The target is ribosomal RNA small subunit methyltransferase E from a Flavobacteriales bacterium. The site is a mostly helical surface with adjoining loops and a little strand, rich in arginine and lysine, and the binder is a 93-residue minibinder. Every structure and outcome here is computed, and none comes from a binding measurement.

Target sequence: MDQTKSYFSNKMNLFYSKNIFLKPQKLSKEESLHCIRVLRKKENDELFITEGKGIIYIAKITTIKNDLVNYSELTIHSKFNRKTNTHIFISLPKKRSRFEWFLEKVTEIGVDTISPLVCKNSEREKINFNRCQRILIAAIKQSKNHILPQLTEPILFKEAIKNQVGHAYLAHCYSSEKKIFKEVLLESKNPKKISLFIGPEGDFSKKELNFANAESIIPISLGQNILRTETAGIVGCNMINLLT

Starting binder sequence: MKKKFEIFPNGKANLKGMTEEELEKLAKEIVKEFLKEFPGAEEEDVEVDMEDLKDYAEDDDPDEPYPELPNGFQFTLGDLELAAFEIEDEEDN

Computed backbone of the complex, before any changes:
């Protein structure tokens, strides 16, 4: 097998449940069918299950009735706490596949909150929230991530900027004075939360940049080259994870 | 009543150029195909979001990745791959 295709191959089958401890303790119908028919698990087999809140649990399958998997004996398998809470605000690309790809990949990398951003030059203002939620869930299951990102409804640019507290940054292409994001992150001292704003491919408007500056949002550069919106989001998120 | 099932496209198919009327007919065929698989369900229980279907139809670039949903009840209508999910009621957890 090509090692690059199998590098992160799944050795653990992770299941998701919104309410792991709610009685009766059972998987959803969809997770149950996947468990039984695809993974062919049986009574007394182990389950790895998460609520996406930083803990992966292990349990035992007790009974399988009417294609529903019941479990018990939940104990902690592993925990993960990211030091810096990461919030990415990203302008929606025109094609939903580009945004959905971003959701999948930023979840693999690790993020806490994702907010679709409606800017002057945004190509799209709406998302299919239910489908996007299922993409996020599939991504944590595939990558064995402990944290399910929170996806907010689309937020208007000015509203998002006004609500910022703490370390907030905005990536843009204009040649005005910008700090290099890597350097800013290395200079930060144990930030509890970082917000990063990623604009549309037409960039933020001058008025938007002026508004953000008036609200003390720090403009930054992600590098010399122009990046697609979703690429910029991935790069920025990964820098936060690696350097804070 | 609330919808009990939602259905999404779950793969690539070429739907570009379909009119809204043609997409509405497609949505009805999707529901009919789902009901063959789950005869206990009723037509009013099933949601195919027309805005979502229109979005899917416009996003037809074969070179762009398209995230797939491996869970749910997988079924097909011709070349169109579909996934159906039960909508969870918070009180029935």
């Amino acid at each position: 097998m090509d090692q690059t295709k199998s590098y992160f191959s799944n050795k653990m089958n992770l299941f998701y449940s919104k309410n792991i401890f709610l009685k009766p303790q059972k998987l959803s119908k969809e997770e149950s069918l996947h468990c039984i028919r695809v993974l062919r698990k049986k009574e007394n087999d182990e389950l790895f299950i998460t609520e996406g809140k930083g803990i992966i649990y292990i349990a035992k399958i007790t009974t399988i009735k009417n294609d529903l998997v019941n479990y018990s004996e939940l104990t902690i398998h592993s925990k993960f706490n990211r030091k810096t809470n990461t919030h990415i605000f990203i302008s929606l690309p025109k094609k939903r596949s580009r945004f959905e790809w971003f959701l999948e990949k930023v979840t693999e990398i690790g993020v806490d909150t994702i907010s679709p951003l409606v800017c002057k030059n945004s190509e799209r203002e709406k998302i299919n929230f239910n489908r996007c939620q299922r993409i996020l869930i599939a991504a944590i299951k595939q990558s064995k991530n402990h944290i399910l990102p929170q996806l907010t409804e689309p937020i208007l640019f000015k509203e998002a900027i006004k609500n910022q507290v703490g370390h907030a940054y905005l990536a843009h292409c204009y040649s005005s004075e910008k700090k290099i994001f890597k350097e800013v992150l290395l200079e930060s001292k144990n930030p509890k939360k970082i917000s990063l704003f990623i604009g549309p491919e037409g960039d933020f408007s001058k008025k938007e940049l002026n508004f953000a500056n008036a609200e003390s949002i720090i403009p930054i550069s992600l590098g010399q080259n122009i990046l697609r919106t979703e690429t910029a989001g991935i790069v920025g998120c990964n820098m936060i994870n690696l350097l804070t | 009543m609330k919808k009990k099932f939602e259905i999404f496209p779950n793969g690539k198919a070429n739907l570009k150029g379909m009119t809204e009327e043609e997409l509405e007919k497609l949505a009805k065929e999707i529901v009919k195909e789902f009901l063959k698989e789950f005869p206990g369900a009723e037509e009013e229980d099933v949601e195919v979001d027309m805005e979502d279907l229109k979005d899917y139809a416009e996003d037809d670039d074969p070179d762009e990745p398209y995230p797939e949903l491996p869970n749910g009840f997988q079924f097909t209508l011709g070349d169109l791959e579909l996934a159906a999910f039960e909508i969870e009621d918070e009180e029935d957890n």

## Trial 1: Tyr56Phe

Tyr56Phe, in the binder's second helix, is predicted to be helpful and gives the new working design. Tyrosine only grazes target Arg96, while phenylalanine lightly touches both Arg96 and Arg131. Nearby, binder Asp55 gains a salt bridge to target Arg96, and binder Asp59 leaves target Lys95 and its hydrogen bonds with Ser97 for Arg124 and the Arg96 backbone. Removing the hydroxyl may help by letting these neighbours resettle.

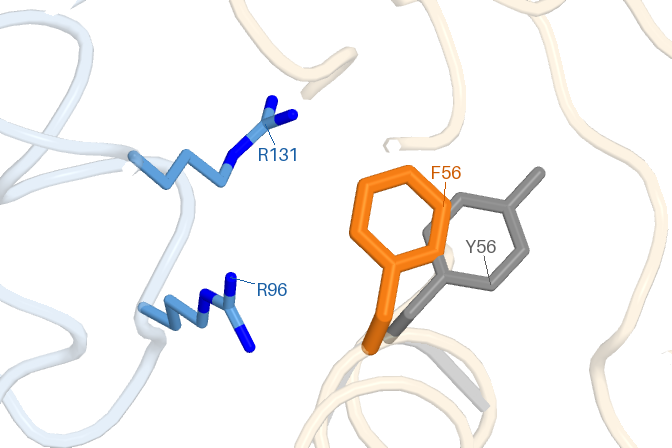
Tyr56Phe beside target Arg96 and Arg131, with the old side chain gray, the new one orange and target residues blue. The close-ups each come from a single predicted structure, whose polar contacts are dashed; the discussion ignores those that don't recur across predictions.

## Trial 2: Asn93Ala

Asn93Ala, at the binder's C-terminus, makes a poorer predicted binder and is dropped. Asparagine brushes target Asn19, whereas alanine has no lasting contact. A salt bridge from binder Glu64 to target Arg98 also disappears, but the contacts do not clearly explain why this peripheral residue matters.

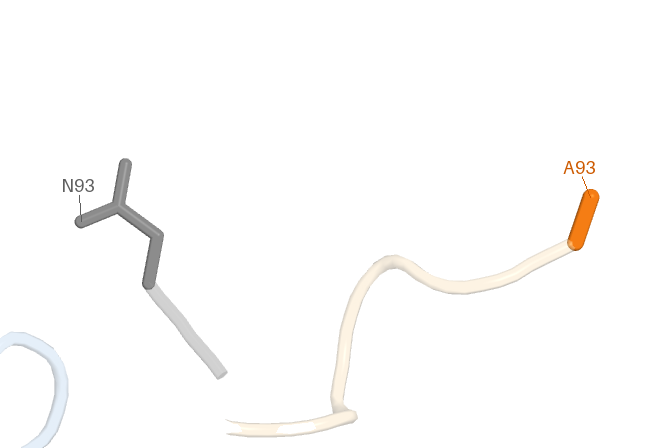
Asn93Ala, with the old binder laid onto the new pose and no target residue near enough to draw.

## Trial 3: Gly72Ala

The loop mutation Gly72Ala is predicted to be very harmful and is not kept. Glycine makes only glancing contact with target Glu30, yet with alanine the binder can no longer be placed reliably. There may be no room for a methyl group, or the loop may need backbone angles that only glycine adopts easily.

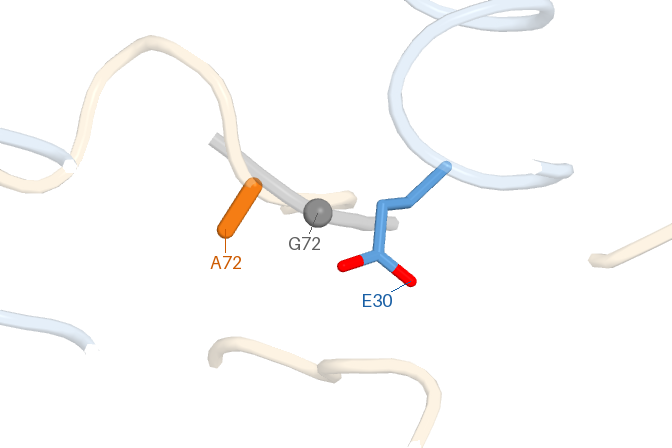
Gly72Ala next to target Glu30.

## Trial 4: Glu6Lys and Asp59Lys

With Glu6Lys in the first strand and Asp59Lys in a loop, the binder is predicted to bind much more weakly, so neither stays. Binder position 6 exchanges a hydrogen bond to target Asn130 for simple packing. Position 59 loses its salt bridge to target Arg124 and its hydrogen bond to the Arg96 backbone, and finds no replacement. Turning acids into lysines probably suits this basic surface badly, though the two effects cannot be separated.

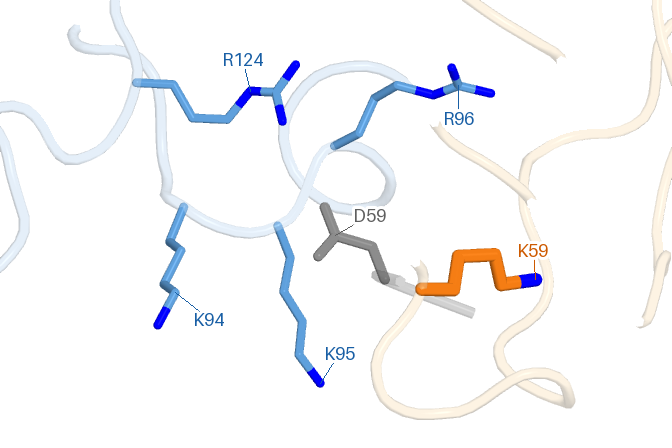
Asp59Lys with target Lys94, Lys95, Arg96 and Arg124.

## Trial 5: Pro9Val and Leu69Phe

Pro9Val in the first strand and Leu69Phe in a loop together give a better predicted binder, and both join the working design. Valine keeps proline's backbone hydrogen bond to target Arg131. Leucine rests against target Arg134 and Ile135, and phenylalanine extends that packing to Arg131. An aromatic ring can lie along arginine side chains, which is a plausible source of the gain, but neither mutation is tested alone.

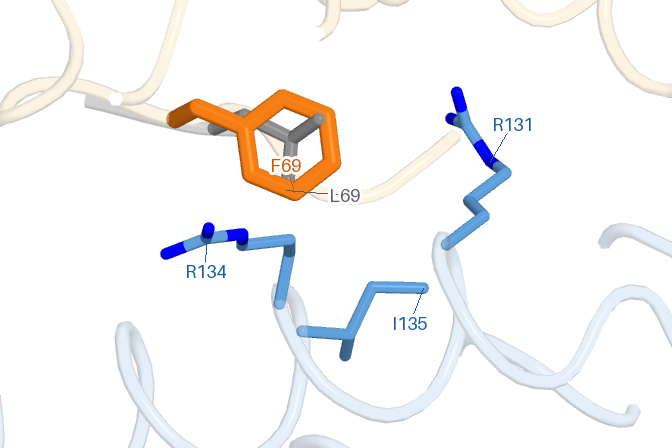
Leu69Phe with target Arg131, Arg134 and Ile135.

## Trial 6: Phe69Val

Phe69Val, at the same loop position, is predicted to be strongly harmful, so phenylalanine stays. Valine reaches target Arg134 but not Arg131 or Ile135, and binder Pro67 also loses touch with Ile135. A short, branched side chain seems unable to span this patch.

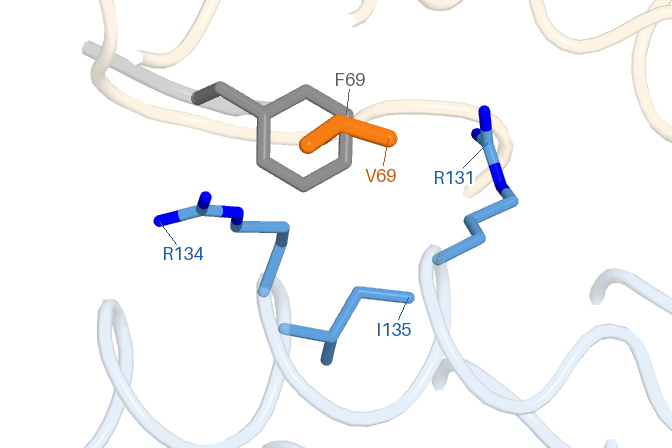
Phe69Val with target Arg131, Arg134 and Ile135.

## Trial 7: Asp49Leu

The loop variant Asp49Leu is predicted to bind more weakly and is set aside. Aspartate hydrogen-bonds to target Asn128, while leucine merely skims Asn130. The likely cost is giving up a polar partner for almost no hydrophobic packing.

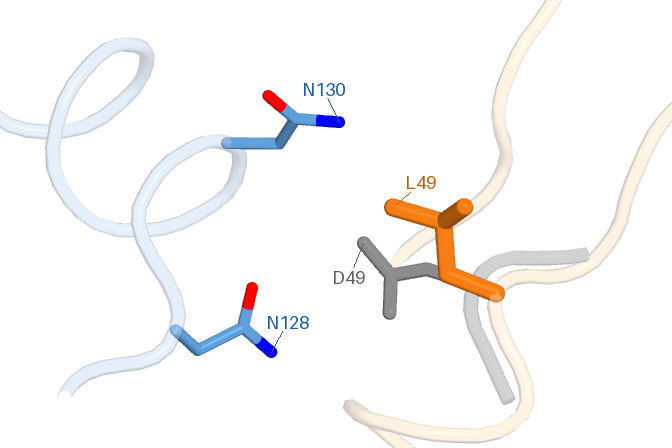
Asp49Leu near target Asn128 and Asn130.

## Trial 8: Glu51Ile

Glu51Ile, in the second helix, yields a far poorer predicted binder and is discarded. Glutamate lies against target Asn128, and the isoleucine variant has no dependable binding pose from which to read contacts. Lost negative charge could be responsible, as could a beta-branched residue unsettling the helix.

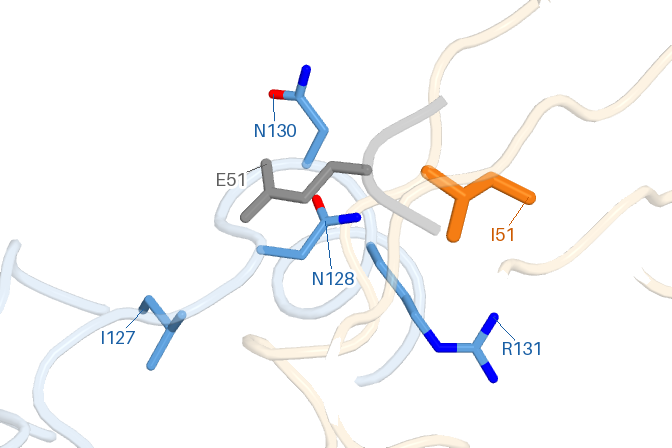
Glu51Ile laid onto the earlier design's pose, with target Ile127, Asn128, Asn130 and Arg131.

## Trial 9: Phe85Ile

In the fourth strand, Phe85Ile is predicted to be very harmful and is not adopted. The ring touches target Glu30 and Arg134, which are far apart in sequence, but isoleucine retains only Arg134. Binder Phe38 and Asn71 also come away from target Lys29 and Lys141, respectively. This suggests that the ring helps seat a wider part of the interface.

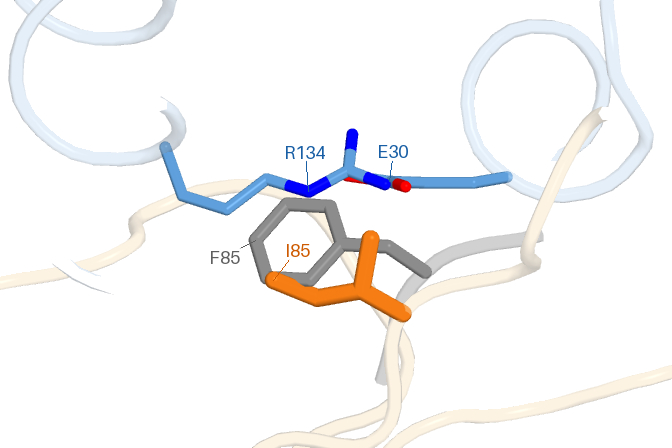
Phe85Ile with target Glu30 and Arg134.

## Trial 10: Phe8Leu

Phe8Leu, in the first strand, is predicted to be harmless but no real gain, so the working design keeps Phe8. Leucine gives up the ring's contact with target Asn130 while still covering Arg131 and Arg134. A sizeable aliphatic side chain appears to be enough here.

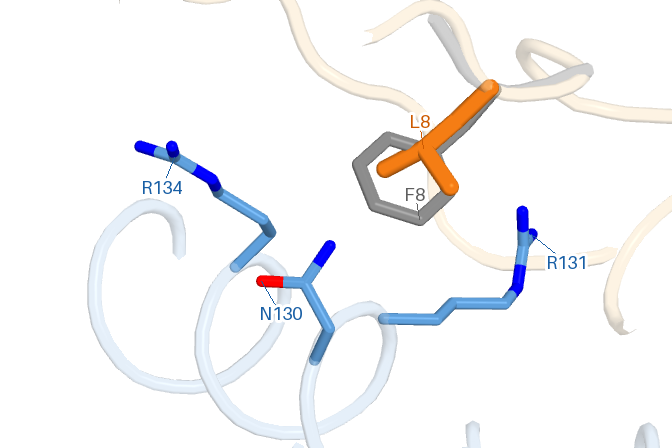
Phe8Leu with target Asn130, Arg131 and Arg134.

## Trial 11: Phe56Gln

With Phe56Gln in the second helix, the binder is predicted to bind far more weakly, and the mutation is dropped. In the current working design the ring packs against target Arg96 and Arg131, whereas glutamine just grazes Arg96. Binder Tyr66 also loses target Glu100, and binder Pro67 loses Glu104 and Ile135. The ring may therefore brace the neighbouring loop as well as touching the target.

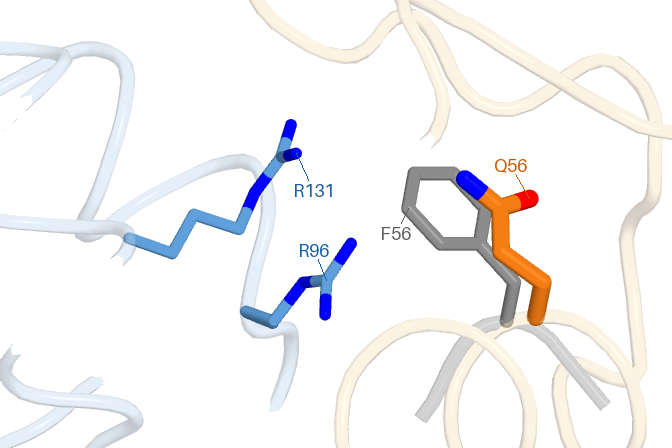
Phe56Gln beside target Arg96 and Arg131.

## Trial 12: Phe8Gln

Back in the first strand, Phe8Gln makes a much poorer predicted binder and is rejected. Glutamine still touches target Arg131, but it loses Asn130 and replaces packing against Arg134 with a hydrogen bond. Binder Tyr66 also loses its packing against target Arg96 and Glu100. Since leucine is tolerated, position 8 seems to need nonpolar bulk, for which a hydrogen bond is no substitute.

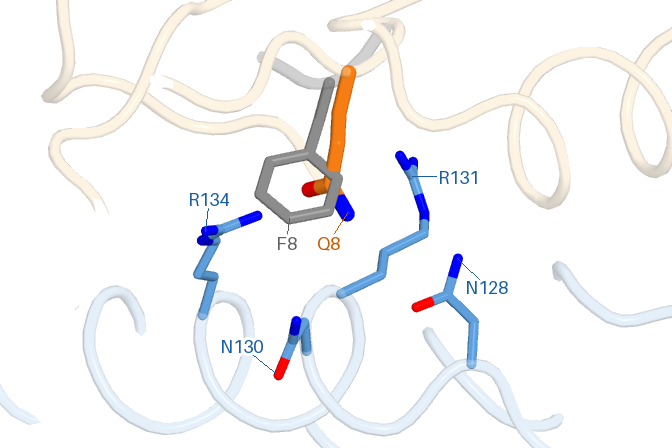
Phe8Gln with target Asn128, Asn130, Arg131 and Arg134.

## Trial 13: Glu64Ile

The loop mutation Glu64Ile is predicted to be roughly neutral and is not carried forward. Glutamate forms salt bridges with target Lys95 and Arg98 and a hydrogen bond to Ser97. Isoleucine instead nestles against Ser97, Arg98 and Trp101, while binder Asp63 takes over the Arg98 salt bridge and the binder's Asp61 backbone bonds to Lys95. The new packing and these neighbours probably make up for the loss.

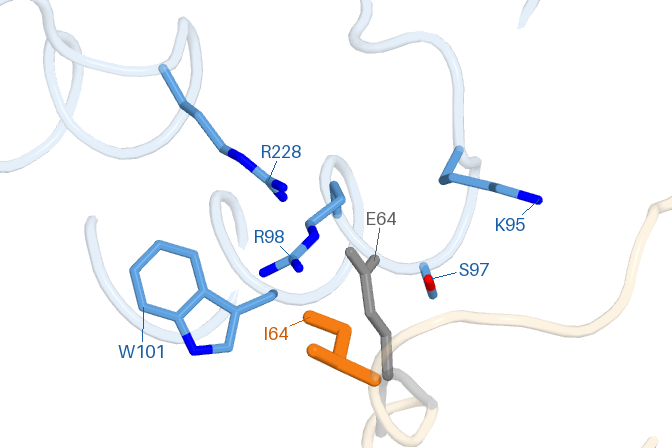
Glu64Ile with target Lys95, Ser97, Arg98, Trp101 and Arg228.

## Trial 14: Phe38Tyr

The loop variant Phe38Tyr is predicted to bind about as tightly as the working design, which stays unchanged. Either ring lies against target Lys29, and the added hydroxyl appears neither to find a partner nor to get in the way.

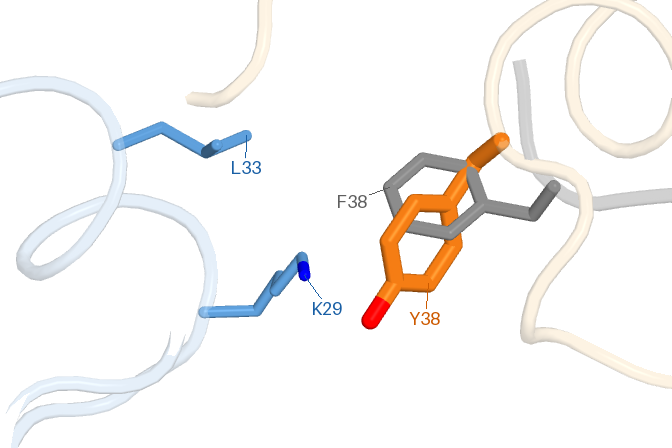
Phe38Tyr near target Lys29 and Leu33.

## Trial 15: Phe69Val and Phe85Val

Combining Phe69Val in the loop with Phe85Val in the fourth strand is predicted to be very harmful, and both rings are retained. Binder Val69 touches target Arg134 and Ile135 but loses Arg131, while Val85 keeps target Glu30 and loses Arg134. Binder Phe8 also parts from target Asn130 and Arg131. The shares of the loss are unknown, but the result agrees with the earlier trials that shrink each side chain separately.

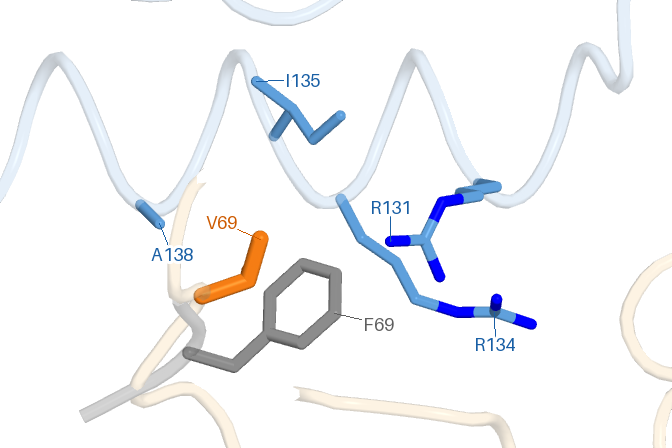
Phe69Val with target Arg131, Arg134, Ile135 and Ala138.

## Trial 16: Asn71Asp

With the loop mutation Asn71Asp, the binder is predicted to bind more tightly and becomes the working design. Asparagine simply rests against target Lys141. Aspartate, nearly the same shape, adds a salt bridge to that lysine and also touches Ala138. The new charge pair is the likeliest explanation, although binder Glu86 also gains a salt bridge to target Lys26.

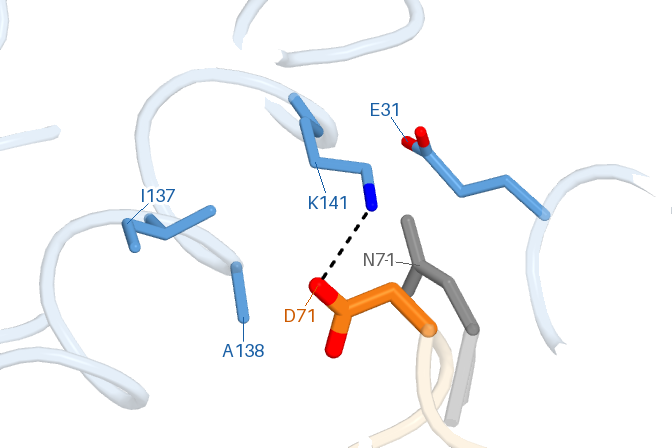
Asn71Asp with target Glu31, Ile137, Ala138 and Lys141.

## Trial 17: Phe56Ala and Glu64Tyr

Phe56Ala in the second helix and Glu64Tyr in a loop produce a far poorer predicted binder, and neither is kept. Alanine loses the ring's packing against target Arg131 and scarcely reaches Arg96. Tyrosine lies against target Ser97 and Arg98 but lacks glutamate's Lys95 salt bridge and Ser97 hydrogen bond. The earlier Phe56Gln and Glu64Ile results point toward the missing ring at position 56, though tyrosine could carry its own cost.

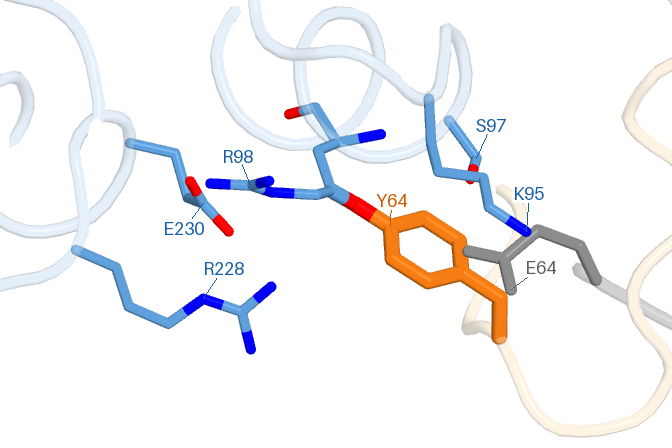
Glu64Tyr with target Lys95, Ser97, Arg98, Arg228 and Glu230.

## The resulting design

The best design overall carries Pro9Val, Tyr56Phe, Leu69Phe and Asn71Asp. It is a far better predicted binder than the starting design, and its interface is modelled with confidence.

Final binder sequence: MKKKFEIFVNGKANLKGMTEEELEKLAKEIVKEFLKEFPGAEEEDVEVDMEDLKDFAEDDDPDEPYPEFPDGFQFTLGDLELAAFEIEDEEDN

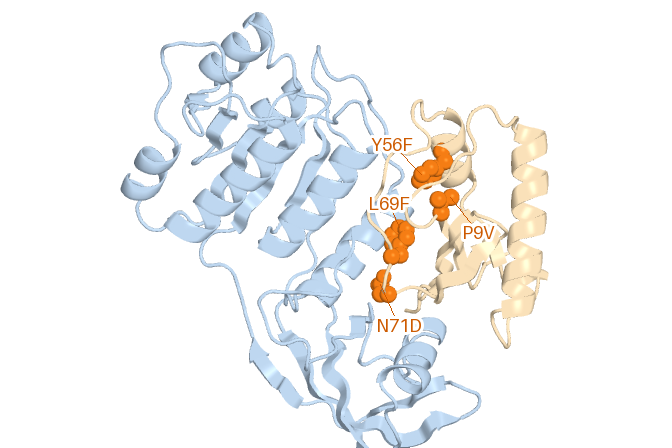
The whole final complex, with the target pale blue, the binder pale orange and the side chains that differ from the start as orange spheres.

## What this target wants from a binder

The predictions favor large nonpolar side chains around target Arg131, Arg134 and Ile135, supplied by binder positions 8, 56, 69 and 85. Phenylalanine is the preferred residue among those tried at 56 and 85, and it far outperforms valine at 69. At position 8, leucine does about as well. Arginine offers a hydrocarbon stem and a flat head group, so even a charged patch can reward hydrophobic packing.

Around that core, the predictions favor acidic binder residues: Asp71 against target Lys141, Asp49 and Glu51 by Asn128, and probably Asp59 near Arg96. There is some freedom at binder position 38, which accepts phenylalanine or tyrosine, and at 64, which accepts glutamate or isoleucine.

The changes they disfavor are smaller, branched residues at binder positions 69 and 85, glutamine at 8 or 56, hydrophobic replacements for the acids at 49 and 51, and lysines at 6 and 59 together. They also favor leaving binder Gly72 and, less strongly, Asn93 alone, even though both make very little contact with the target.